Biochemist: The target is a DUF4326 domain-containing protein. Its site consists mostly of arginine-rich loops beside a short helical stretch, and the binder is an antibody Fv.

Target sequence: MSERVQLRRARGWRKPEHTIIVSRPSRWGNPYPVRVYGRNQALRLYAEHLRQHPHVCSAIREELAGRNLACWCRLDEPCHADLLLCVARGIPLDALLDKPGEDEV

Starting design: VH: EVQLVQSGAEVKKPGESLKISCKGSGYTFTEHPLGWVRQMPGKGLEWMGIIDPKHGGARYSPSFQGQVTISADKSITTAYLQWSSLKASDTAMYYCARDDYGDTQAYWGQGTLVTVSS VL: DIVMTQTPLSSPVTLGQPASISCRSSQSLQDSDGYNYLSWLQQRPGQPPRLLIYDASYRYSGVPDRFSGSGAGTDFTLKISRVEAEDVGVYYCMQTMKGLTTFGGGTKVEIK

Modelled complex:
């Protein structure tokens, strides 16, 4: 089953097989940087982008389905890779967003 | 070669408006957030805020929220720092810095000295 | 906000002798992957800041090897093994752990 992989800078660490890097500058990167928008808002903006662009969702299903997705984000945090996995699996994006009124700094 | 070139020094009076610029070249401007840093005379560095030039969203340090406006015009690869009404306490050197992979700032503008005095 | 406390405020050093600068954060800057979101900057007189060290210990391209960074979590050190005249300036630690960027107060290195 496809899952998130956390990229590491540690000596000797190698990306697992069947894994695609989805952090920027990859084409699969979140175009809304967390450093500017915060994690919650960046994910909300990207989810809305995906809802408005069905051809991007089709590319995600075609190219990322069945693959692990590697990103720098901690595995215990929401990440744009979760949105990509949801699209690839056909799972609704709203299930991953924080409830209204919860903000990140 | 990546370069950030800032507008020239400014001498202003309290109450006047001001917009200073930072022009990026040698890279894809929209792929890197750009931050602003204040340095008051004889003091340390203070982070003011950062802009996403692709979408125009900005995030401000709490001390600067509501005090300045950060904006960008991606068609001319330029970011701006703007005051609607300058105060003498705005006298400082202002730097722009490009945000890079791993949240590092390897590329800095040369600085813009702003002097506000009556 | 994460508070960065930098010591000493001033470090007068005899030419060719070592200098050591300490930076402490109010919260851990280390992620679960082992990276520390801590950089060191140098500002020579009249110049913009220059990146020296990132991820606590990695020298940026073109930085002389007499500069070294160490530490993890909340305690970090910048060392200059043999101070040269060109090393005069102010050194800042900078944190970029999630949220807003903050700087240490700076350490002035000067030749005595």
């Amino acid at each position: 089953m496809s899952e998130r992989v956390q990229l590491r800078r540690a000596r000797g660490w190698r990306k697992p097989e069947h894994t695609i890097i989805v952090s920027r500058p990859s084409r699969w990167g979140n175009p809304y940087p967390v450093r500017v928008y915060g994690r919650n808002q960046a994910l909300r903006l990207y989810a809305e982008h995906l809802r408005q662009h069905p051809h991007v969702c089709s590319a995600i299903r075609e190219e990322l389905a069945g693959r692990n997705l590697a990103c720098w984000c901690r595995l215990d945090e929401p990440c744009h890779a979760d949105l990509l996995l949801c699209v690839a699996r056909g799972i609704p994006l709203d299930a991953l967003l924080d409830k209204p009124g919860e903000d990140e700094v | 070669e990546v370069q950030l070139v800032q507008s020239g020094a400014e001498v202003k009076k309290p109450g006047e408006s001001l917009k200073i610029s930072c022009k990026g070249s040698g890279y894809t401007f929209t792929e890197h957030p750009l931050g602003w840093v204040r340095q008051m005379p004889g003091k340390g560095l203070e982070w003011m805020g950062i802009i996403d030039p692709k979408h125009g969203g900005a995030r401000y340090s709490p001390s600067f929220q509501g005090q300045v406006t950060i904006s960008a015009d991606k068609s001319i690869t330029t970011a701006y720092l703007q005051w609607s009404s300058l105060k003498a306490s705005d006298t400082a050197m202002y730097y722009c810095a490009r945000d890079d992979y791993g949240d590092t700032q390897a590329y800095w503008g040369q600085g813009t000295l702003v002097t506000v005095s009556s | 906000d994460i508070v960065m406390t930098q010591t000493p405020l001033s470090s007068p050093v005899t030419l060719g002798q070592p200098a050591s600068i300490s930076c402490r954060s109010s919260q851990s800057l280390q992620d679960s992957d082992g990276y520390n979101y801590l950089s060191w900057l140098q500002q020579r007189p009249g110049q913009p800041p220059r990146l020296l060290i990132y991820d606590a210990s990695y020298r940026y391209s073109g930085v002389p090897d007499r500069f070294s960074g160490s530490g993890a979590g909340t305690d970090f050190t910048l060392k200059i093994s043999r101070v040269e005249a060109e090393d005069v300036g102010v050194y800042y630690c900078m944190q970029t752990m999630k949220g807003l960027t903050t700087f240490g107060g700076g350490t002035k290195v000067e030749i005595k």

How do they meet?

Structural biologist: All structures and outcomes here are model predictions, not measurements. HC and LC mark the binder's heavy and light chains, each numbered sequentially. HC P33, I50 and D52 cover the target stretch from P33 to Y37, and HC D99 forms a salt bridge with target R35. HC Y101 meets target W72, while LC CDR1 reaches target Q6, R8, R9 and R74.

Biochemist: The first trial is HC D52→S/D99→N/D103→E. What happens?

Structural biologist: The modelled interface deteriorates sharply. In the starting design, HC D52 in CDR2 lies against target P33, V36 and Y37 and hydrogen-bonds to that tyrosine, while HC D99 and D103 in CDR3 rest on target R35. Removing negative charge beside a basic surface is a plausible cause, but the variant cannot be placed reliably and no mutation is isolated.

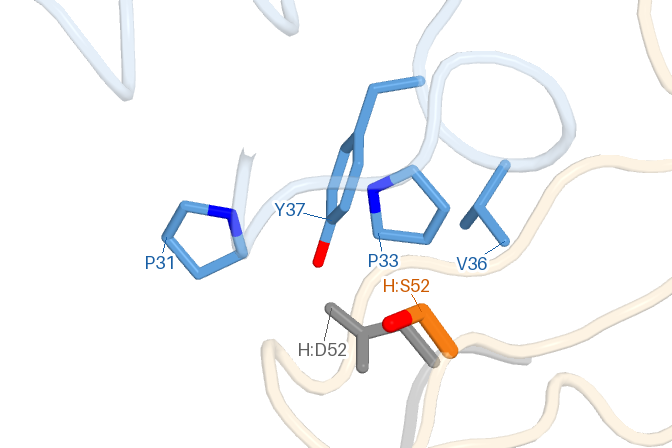
HC D52→S is overlaid on the earlier pose near target P31, P33, V36 and Y37, with the old side chain gray, the new one orange and target residues blue. Here and below, any dashes link polar atoms that lie close in one sampled model; the discussion ignores those that don't recur across predictions.

Biochemist: What about HC P33→K/Q105→W with LC T101→D?

Structural biologist: Again the modelled interface deteriorates severely. HC P33 in CDR1 originally touches target P33 and V36, HC Q105 grazes target R35, and LC T101 hydrogen-bonds to that arginine. Lysine may suit the nonpolar patch poorly, and tryptophan adds bulk, but there is no trustworthy pose to confirm either. The starting design remains the incumbent, our best so far.

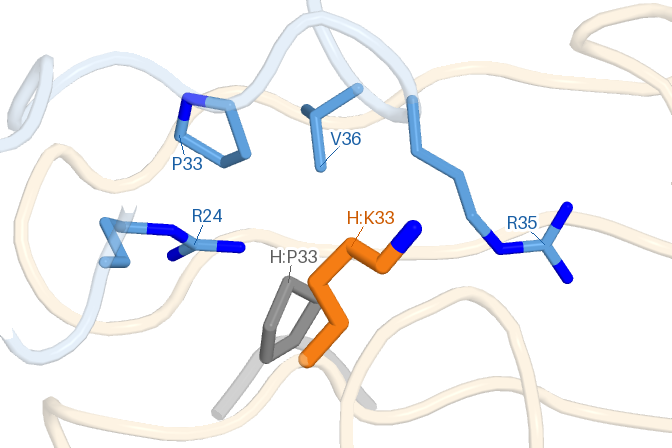
HC P33→K is overlaid on the earlier pose near target R24, P33, R35 and V36.

Biochemist: And LC S32→Y alone?

Structural biologist: The modelled interface is essentially unchanged, so the incumbent stays. This CDR1 position trades a hydrogen bond to target Q6 for packing against target R74, while LC D31 loses its packing and salt bridge with that arginine. The gains and losses may cancel.

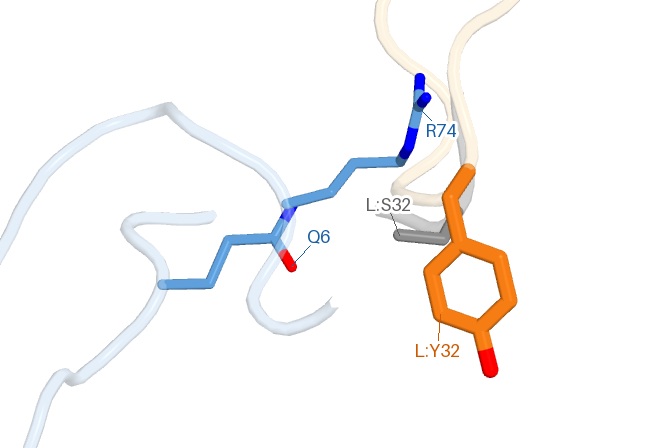
LC S32→Y appears with target Q6 and R74.

Biochemist: How does LC G99→L fare?

Structural biologist: It improves the modelled interface and is carried forward. The CDR3 glycine only brushes target R35 and V105, whereas leucine packs against target V34, R35 and E104, probably filling unused space. HC R59 also shifts its hydrogen bonding from the backbone of target R35 to that of V36 and Y37. The salt bridge from LC D31 to target R74 disappears here too, so it seems dispensable.

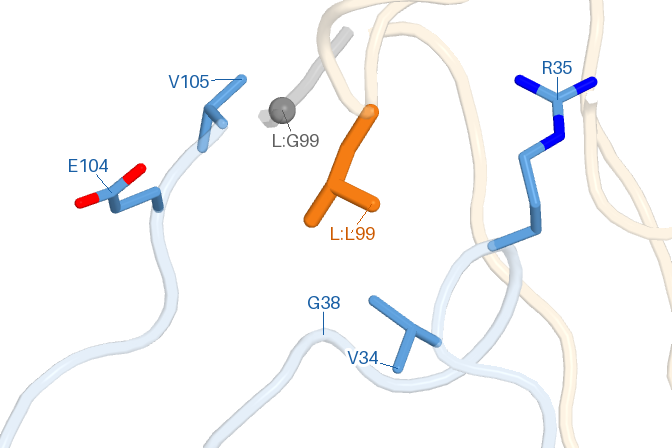
LC G99→L is shown among target V34, R35, G38, E104 and V105.

Biochemist: Next is HC G102→A with LC D33→N/Y35→I.

Structural biologist: The modelled interface improves, and all three join the incumbent. HC A102 rests on target W72, where glycine only skimmed target R35. LC D33 had little more than a glancing contact with target R9 and W72; asparagine hydrogen-bonds to target Q6, makes a backbone hydrogen bond to R8 and touches L75. LC I35 packs against target Q6 and R8, replacing the tyrosine's contact with R9.

Elsewhere, HC T104 gains a hydrogen bond to target R9 and LC D31 gains one to target Q6. HC D103 takes up packing on target R35 as LC T96 and L99 give it up. The loops appear to fit better collectively, but no single mutation can be credited.

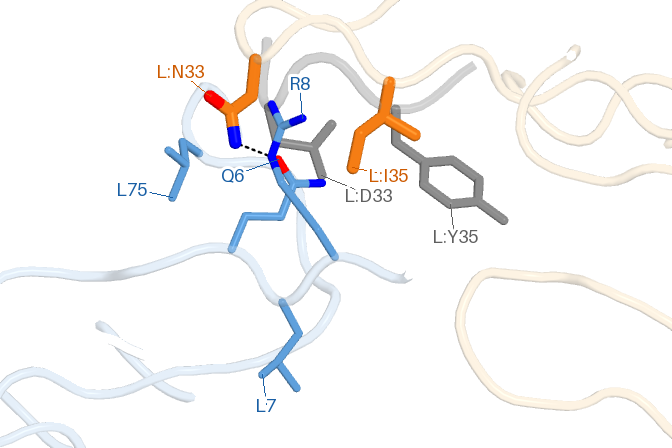
LC D33→N/Y35→I is shown near target Q6, L7, R8 and L75, with the old binder overlaid on the new pose.

Biochemist: What comes of HC A102→R with LC Y58→W?

Structural biologist: With that pair the modelled interface deteriorates. HC R102 keeps the contact with target W72 but brings positive charge close to target R9, which loses its hydrogen bond to HC T104. In CDR2, LC W58 retains contact with target A10 and adds packing and a hydrogen bond to the backbone at R9. HC D103 also gains a salt bridge to target R35. Charge repulsion may outweigh those additions.

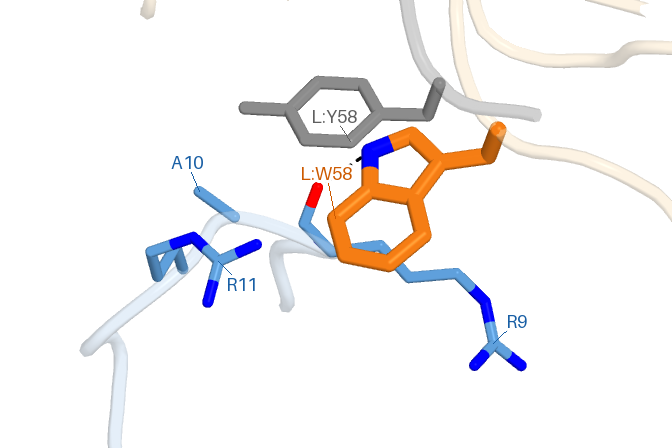
LC Y58→W appears beside target R9, A10 and R11.

Biochemist: And HC E31→Q with LC K98→G?

Structural biologist: This trial improves the modelled interface and becomes the incumbent. HC Q31 in CDR1 keeps the backbone hydrogen bond to target R24 and adds packing on P25. LC G98 gives up the lysine's contact with target V105. Meanwhile, HC D99 gains packing on target R35, and LC Y37 loses a hydrogen bond to target R74. The new packing could help, as could removing a lysine near a basic site.

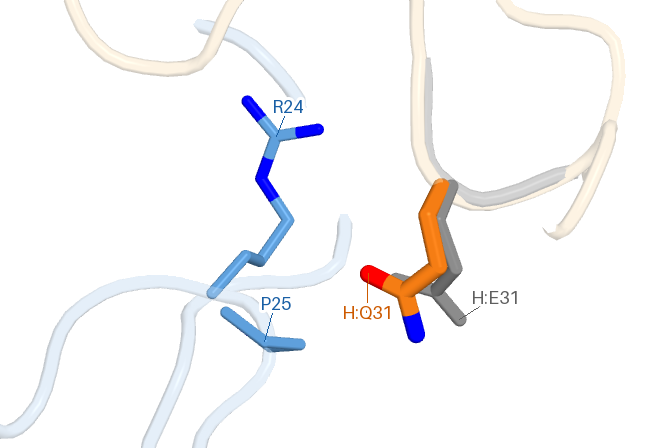
HC E31→Q is shown with target R24 and P25.

Biochemist: What does HC D99→Q/A102→D with LC T96→R do?

Structural biologist: The modelled interface deteriorates greatly. The binder shifts, and none of the new residues holds a lasting contact. Gone are the HC D99 salt bridge to target R35, the HC A102 packing on target W72 and the LC T96 backbone hydrogen bond to target R74. Contacts with target V36, Y37 and R9 also break. The rearranged charges may be responsible, though their effects cannot be separated.

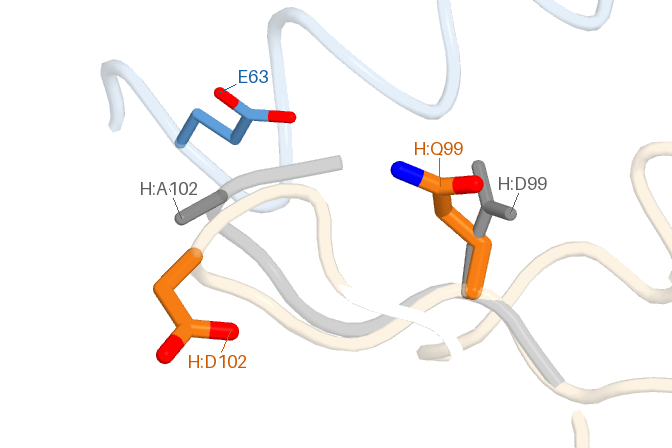
HC D99→Q/A102→D is shown with target E63, with the old binder overlaid on the new pose.

Biochemist: How about HC H32→R/Y101→K with LC Y58→K?

Structural biologist: The modelled interface deteriorates badly, leaving no dependable pose. In the incumbent, HC H32 grazes target R24, HC Y101 lies against target R24, P25 and W72, and LC Y58 covers target A10. Replacing these rings with positive side chains probably sacrifices packing and invites repulsion from the target's arginines.

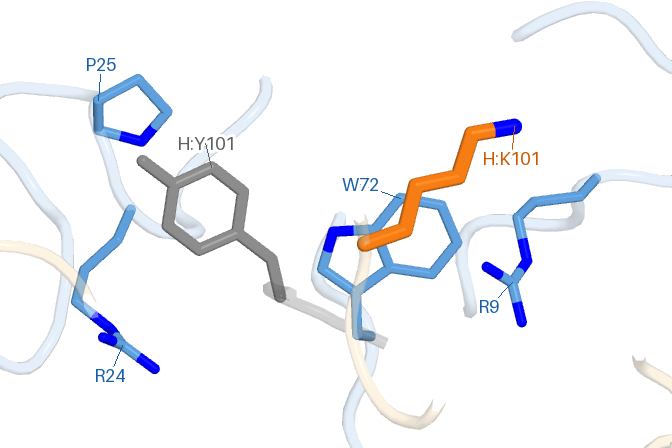
HC Y101→K is overlaid on the earlier pose near target R9, R24, P25 and W72.

Biochemist: Then comes HC Q31→E/H55→R with LC M97→Y.

Structural biologist: The modelled interface holds about level, and the incumbent is kept. HC E31 retains the backbone hydrogen bond to target R24 but lets go of P25. HC R55 touches target Y32 but no longer P31. LC Y97 preserves methionine's packing and backbone hydrogen bond with target R74. HC D52 also loses packing on target P33, and HC G57 its bond to target Y37. The contacts do not explain why these losses cost so little, and the result cautions against crediting HC Q31 alone for the earlier gain.

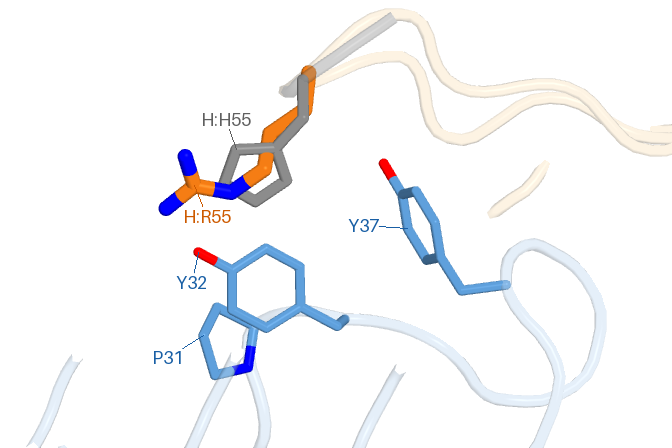
HC H55→R appears with target P31, Y32 and Y37.

Biochemist: What follows from HC H55→N/Y101→L?

Structural biologist: A large deterioration of the modelled interface. The histidine that met target P31 and Y32 and the tyrosine that spanned target R24, P25 and W72 are both replaced, and the variant's placement is uncertain. No positive charge is added, so losing broad ring surfaces may be enough to do harm.

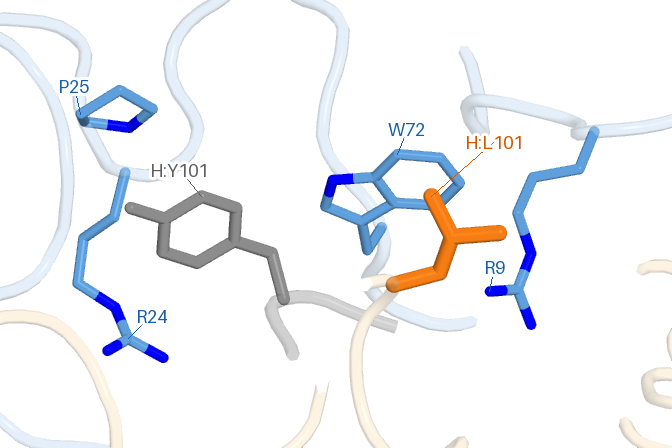
HC Y101→L is overlaid on the earlier pose near target R9, R24, P25 and W72.

Biochemist: And HC Y101→K with LC Y58→K, leaving HC H32 alone?

Structural biologist: The modelled interface still deteriorates steeply, so the damage does not require HC H32→R. HC K101 keeps none of the tyrosine's contacts, and LC K58 leaves target A10 and merely brushes R9. HC D99 loses its hold on target R35. New contacts, including a salt bridge from HC D103 to that arginine, evidently do not compensate.

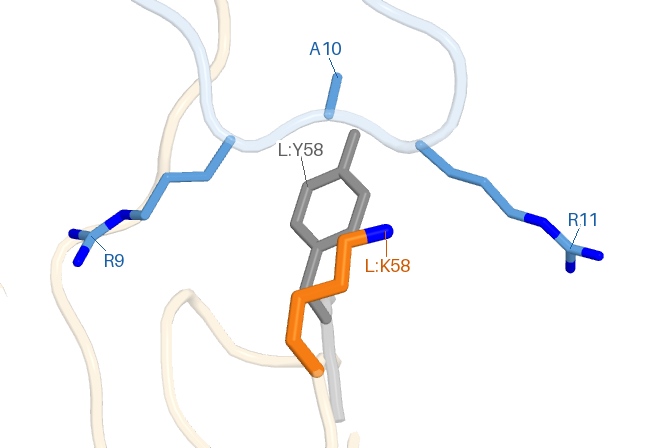
LC Y58→K is shown beside target R9, A10 and R11.

Biochemist: What does LC Y58→V do by itself?

Structural biologist: The modelled interface deteriorates. Tyrosine reaches target A10, whereas valine makes no persistent contact, presumably because it is too short. This isolates a contribution from LC Y58.

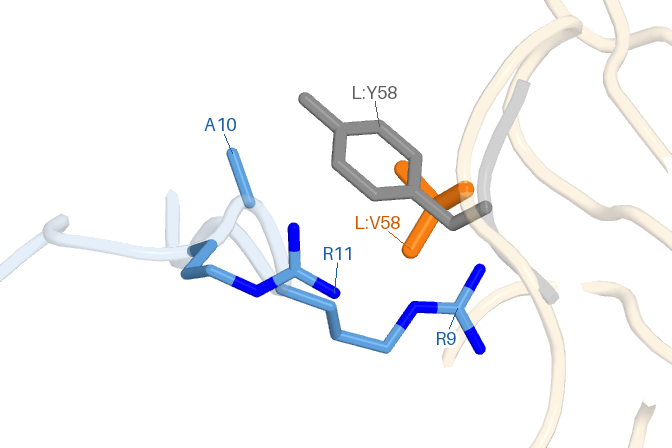
LC Y58→V appears with target R9, A10 and R11.

Biochemist: How does HC P33→V with LC M97→F turn out?

Structural biologist: Here too the modelled interface deteriorates. HC V33 touches target P33 but loses the proline's contact with V36, while LC F97 keeps methionine's interactions with target R74. Polar contacts appear elsewhere with target P31, R35 and R9. Losing proline's fit or rigidity is a possible cause, although phenylalanine cannot be cleared.

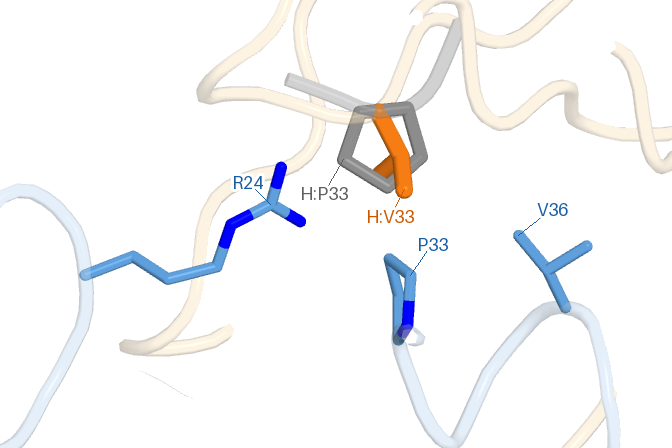
HC P33→V is shown near target R24, P33 and V36.

Biochemist: And HC D52→G with LC L99→F?

Structural biologist: Relative to the incumbent, the modelled interface deteriorates. HC G52 only skims target V36, giving up aspartate's packing and its hydrogen bond to target Y37. LC F99 keeps leucine's contact with target G38 but not V34, and LC I35 comes off target R8. Glycine may leave a gap, and the rigid ring may fit less well than leucine.

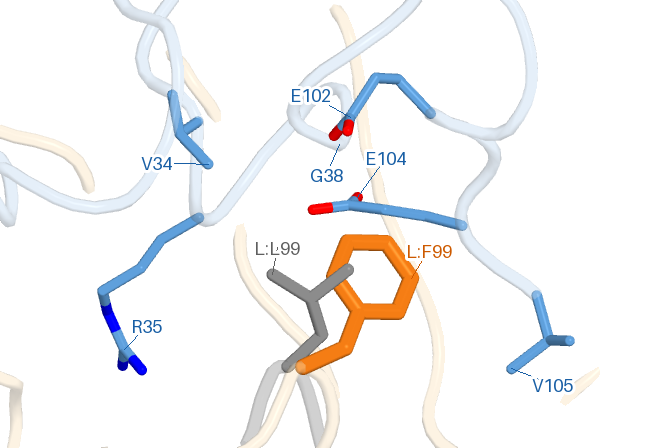
LC L99→F appears among target V34, R35, G38, E102, E104 and V105.

Biochemist: Which design is best overall?

Structural biologist: The incumbent from the seventh trial, carrying HC E31→Q/G102→A and LC D33→N/Y35→I/K98→G/G99→L. Its modelled interface improves greatly on the start and is predicted with confidence.

Final design: VH: EVQLVQSGAEVKKPGESLKISCKGSGYTFTQHPLGWVRQMPGKGLEWMGIIDPKHGGARYSPSFQGQVTISADKSITTAYLQWSSLKASDTAMYYCARDDYADTQAYWGQGTLVTVSS VL: DIVMTQTPLSSPVTLGQPASISCRSSQSLQDSNGINYLSWLQQRPGQPPRLLIYDASYRYSGVPDRFSGSGAGTDFTLKISRVEAEDVGVYYCMQTMGLLTTFGGGTKVEIK

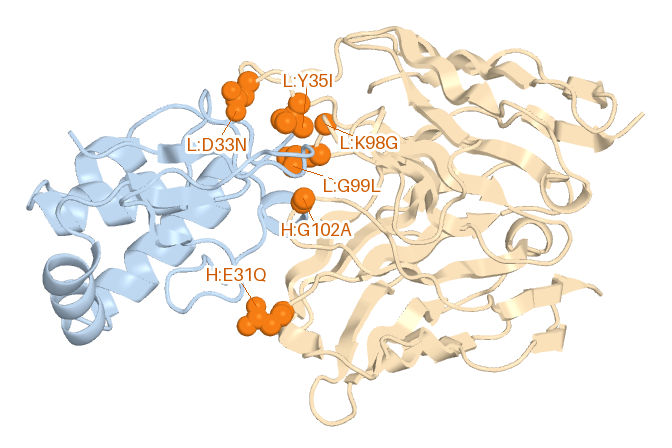
The whole final complex shows the target in pale blue and the binder in pale orange, with side chains that differ from the start as orange spheres.

Biochemist: So what does this target want from a binder?

Structural biologist: The predictions favor acidic partners for its arginines: HC D99 for target R35, and HC D100 and LC D55 for target R9. They favor close packing around the helical stretch from HC P33, HC I50 and LC L99, with HC D52 hydrogen-bonding to target Y37. Tyrosine suits HC 101, against target R24, P25 and W72, and LC 58, against target A10. Small HC A102 fits beside target W72, while polar LC N33 and nonpolar LC I35 engage target Q6 and R8, and the LC CDR3 backbone holds target R74.

Only the benefits of LC L99 and LC Y58 are isolated by single mutations; the rest is inferred from contacts and combined changes. Within that limit, the predictions argue against adding positive charge near target R9 or R24, neutralizing HC D99, or trimming the side chains that reach the target's surface.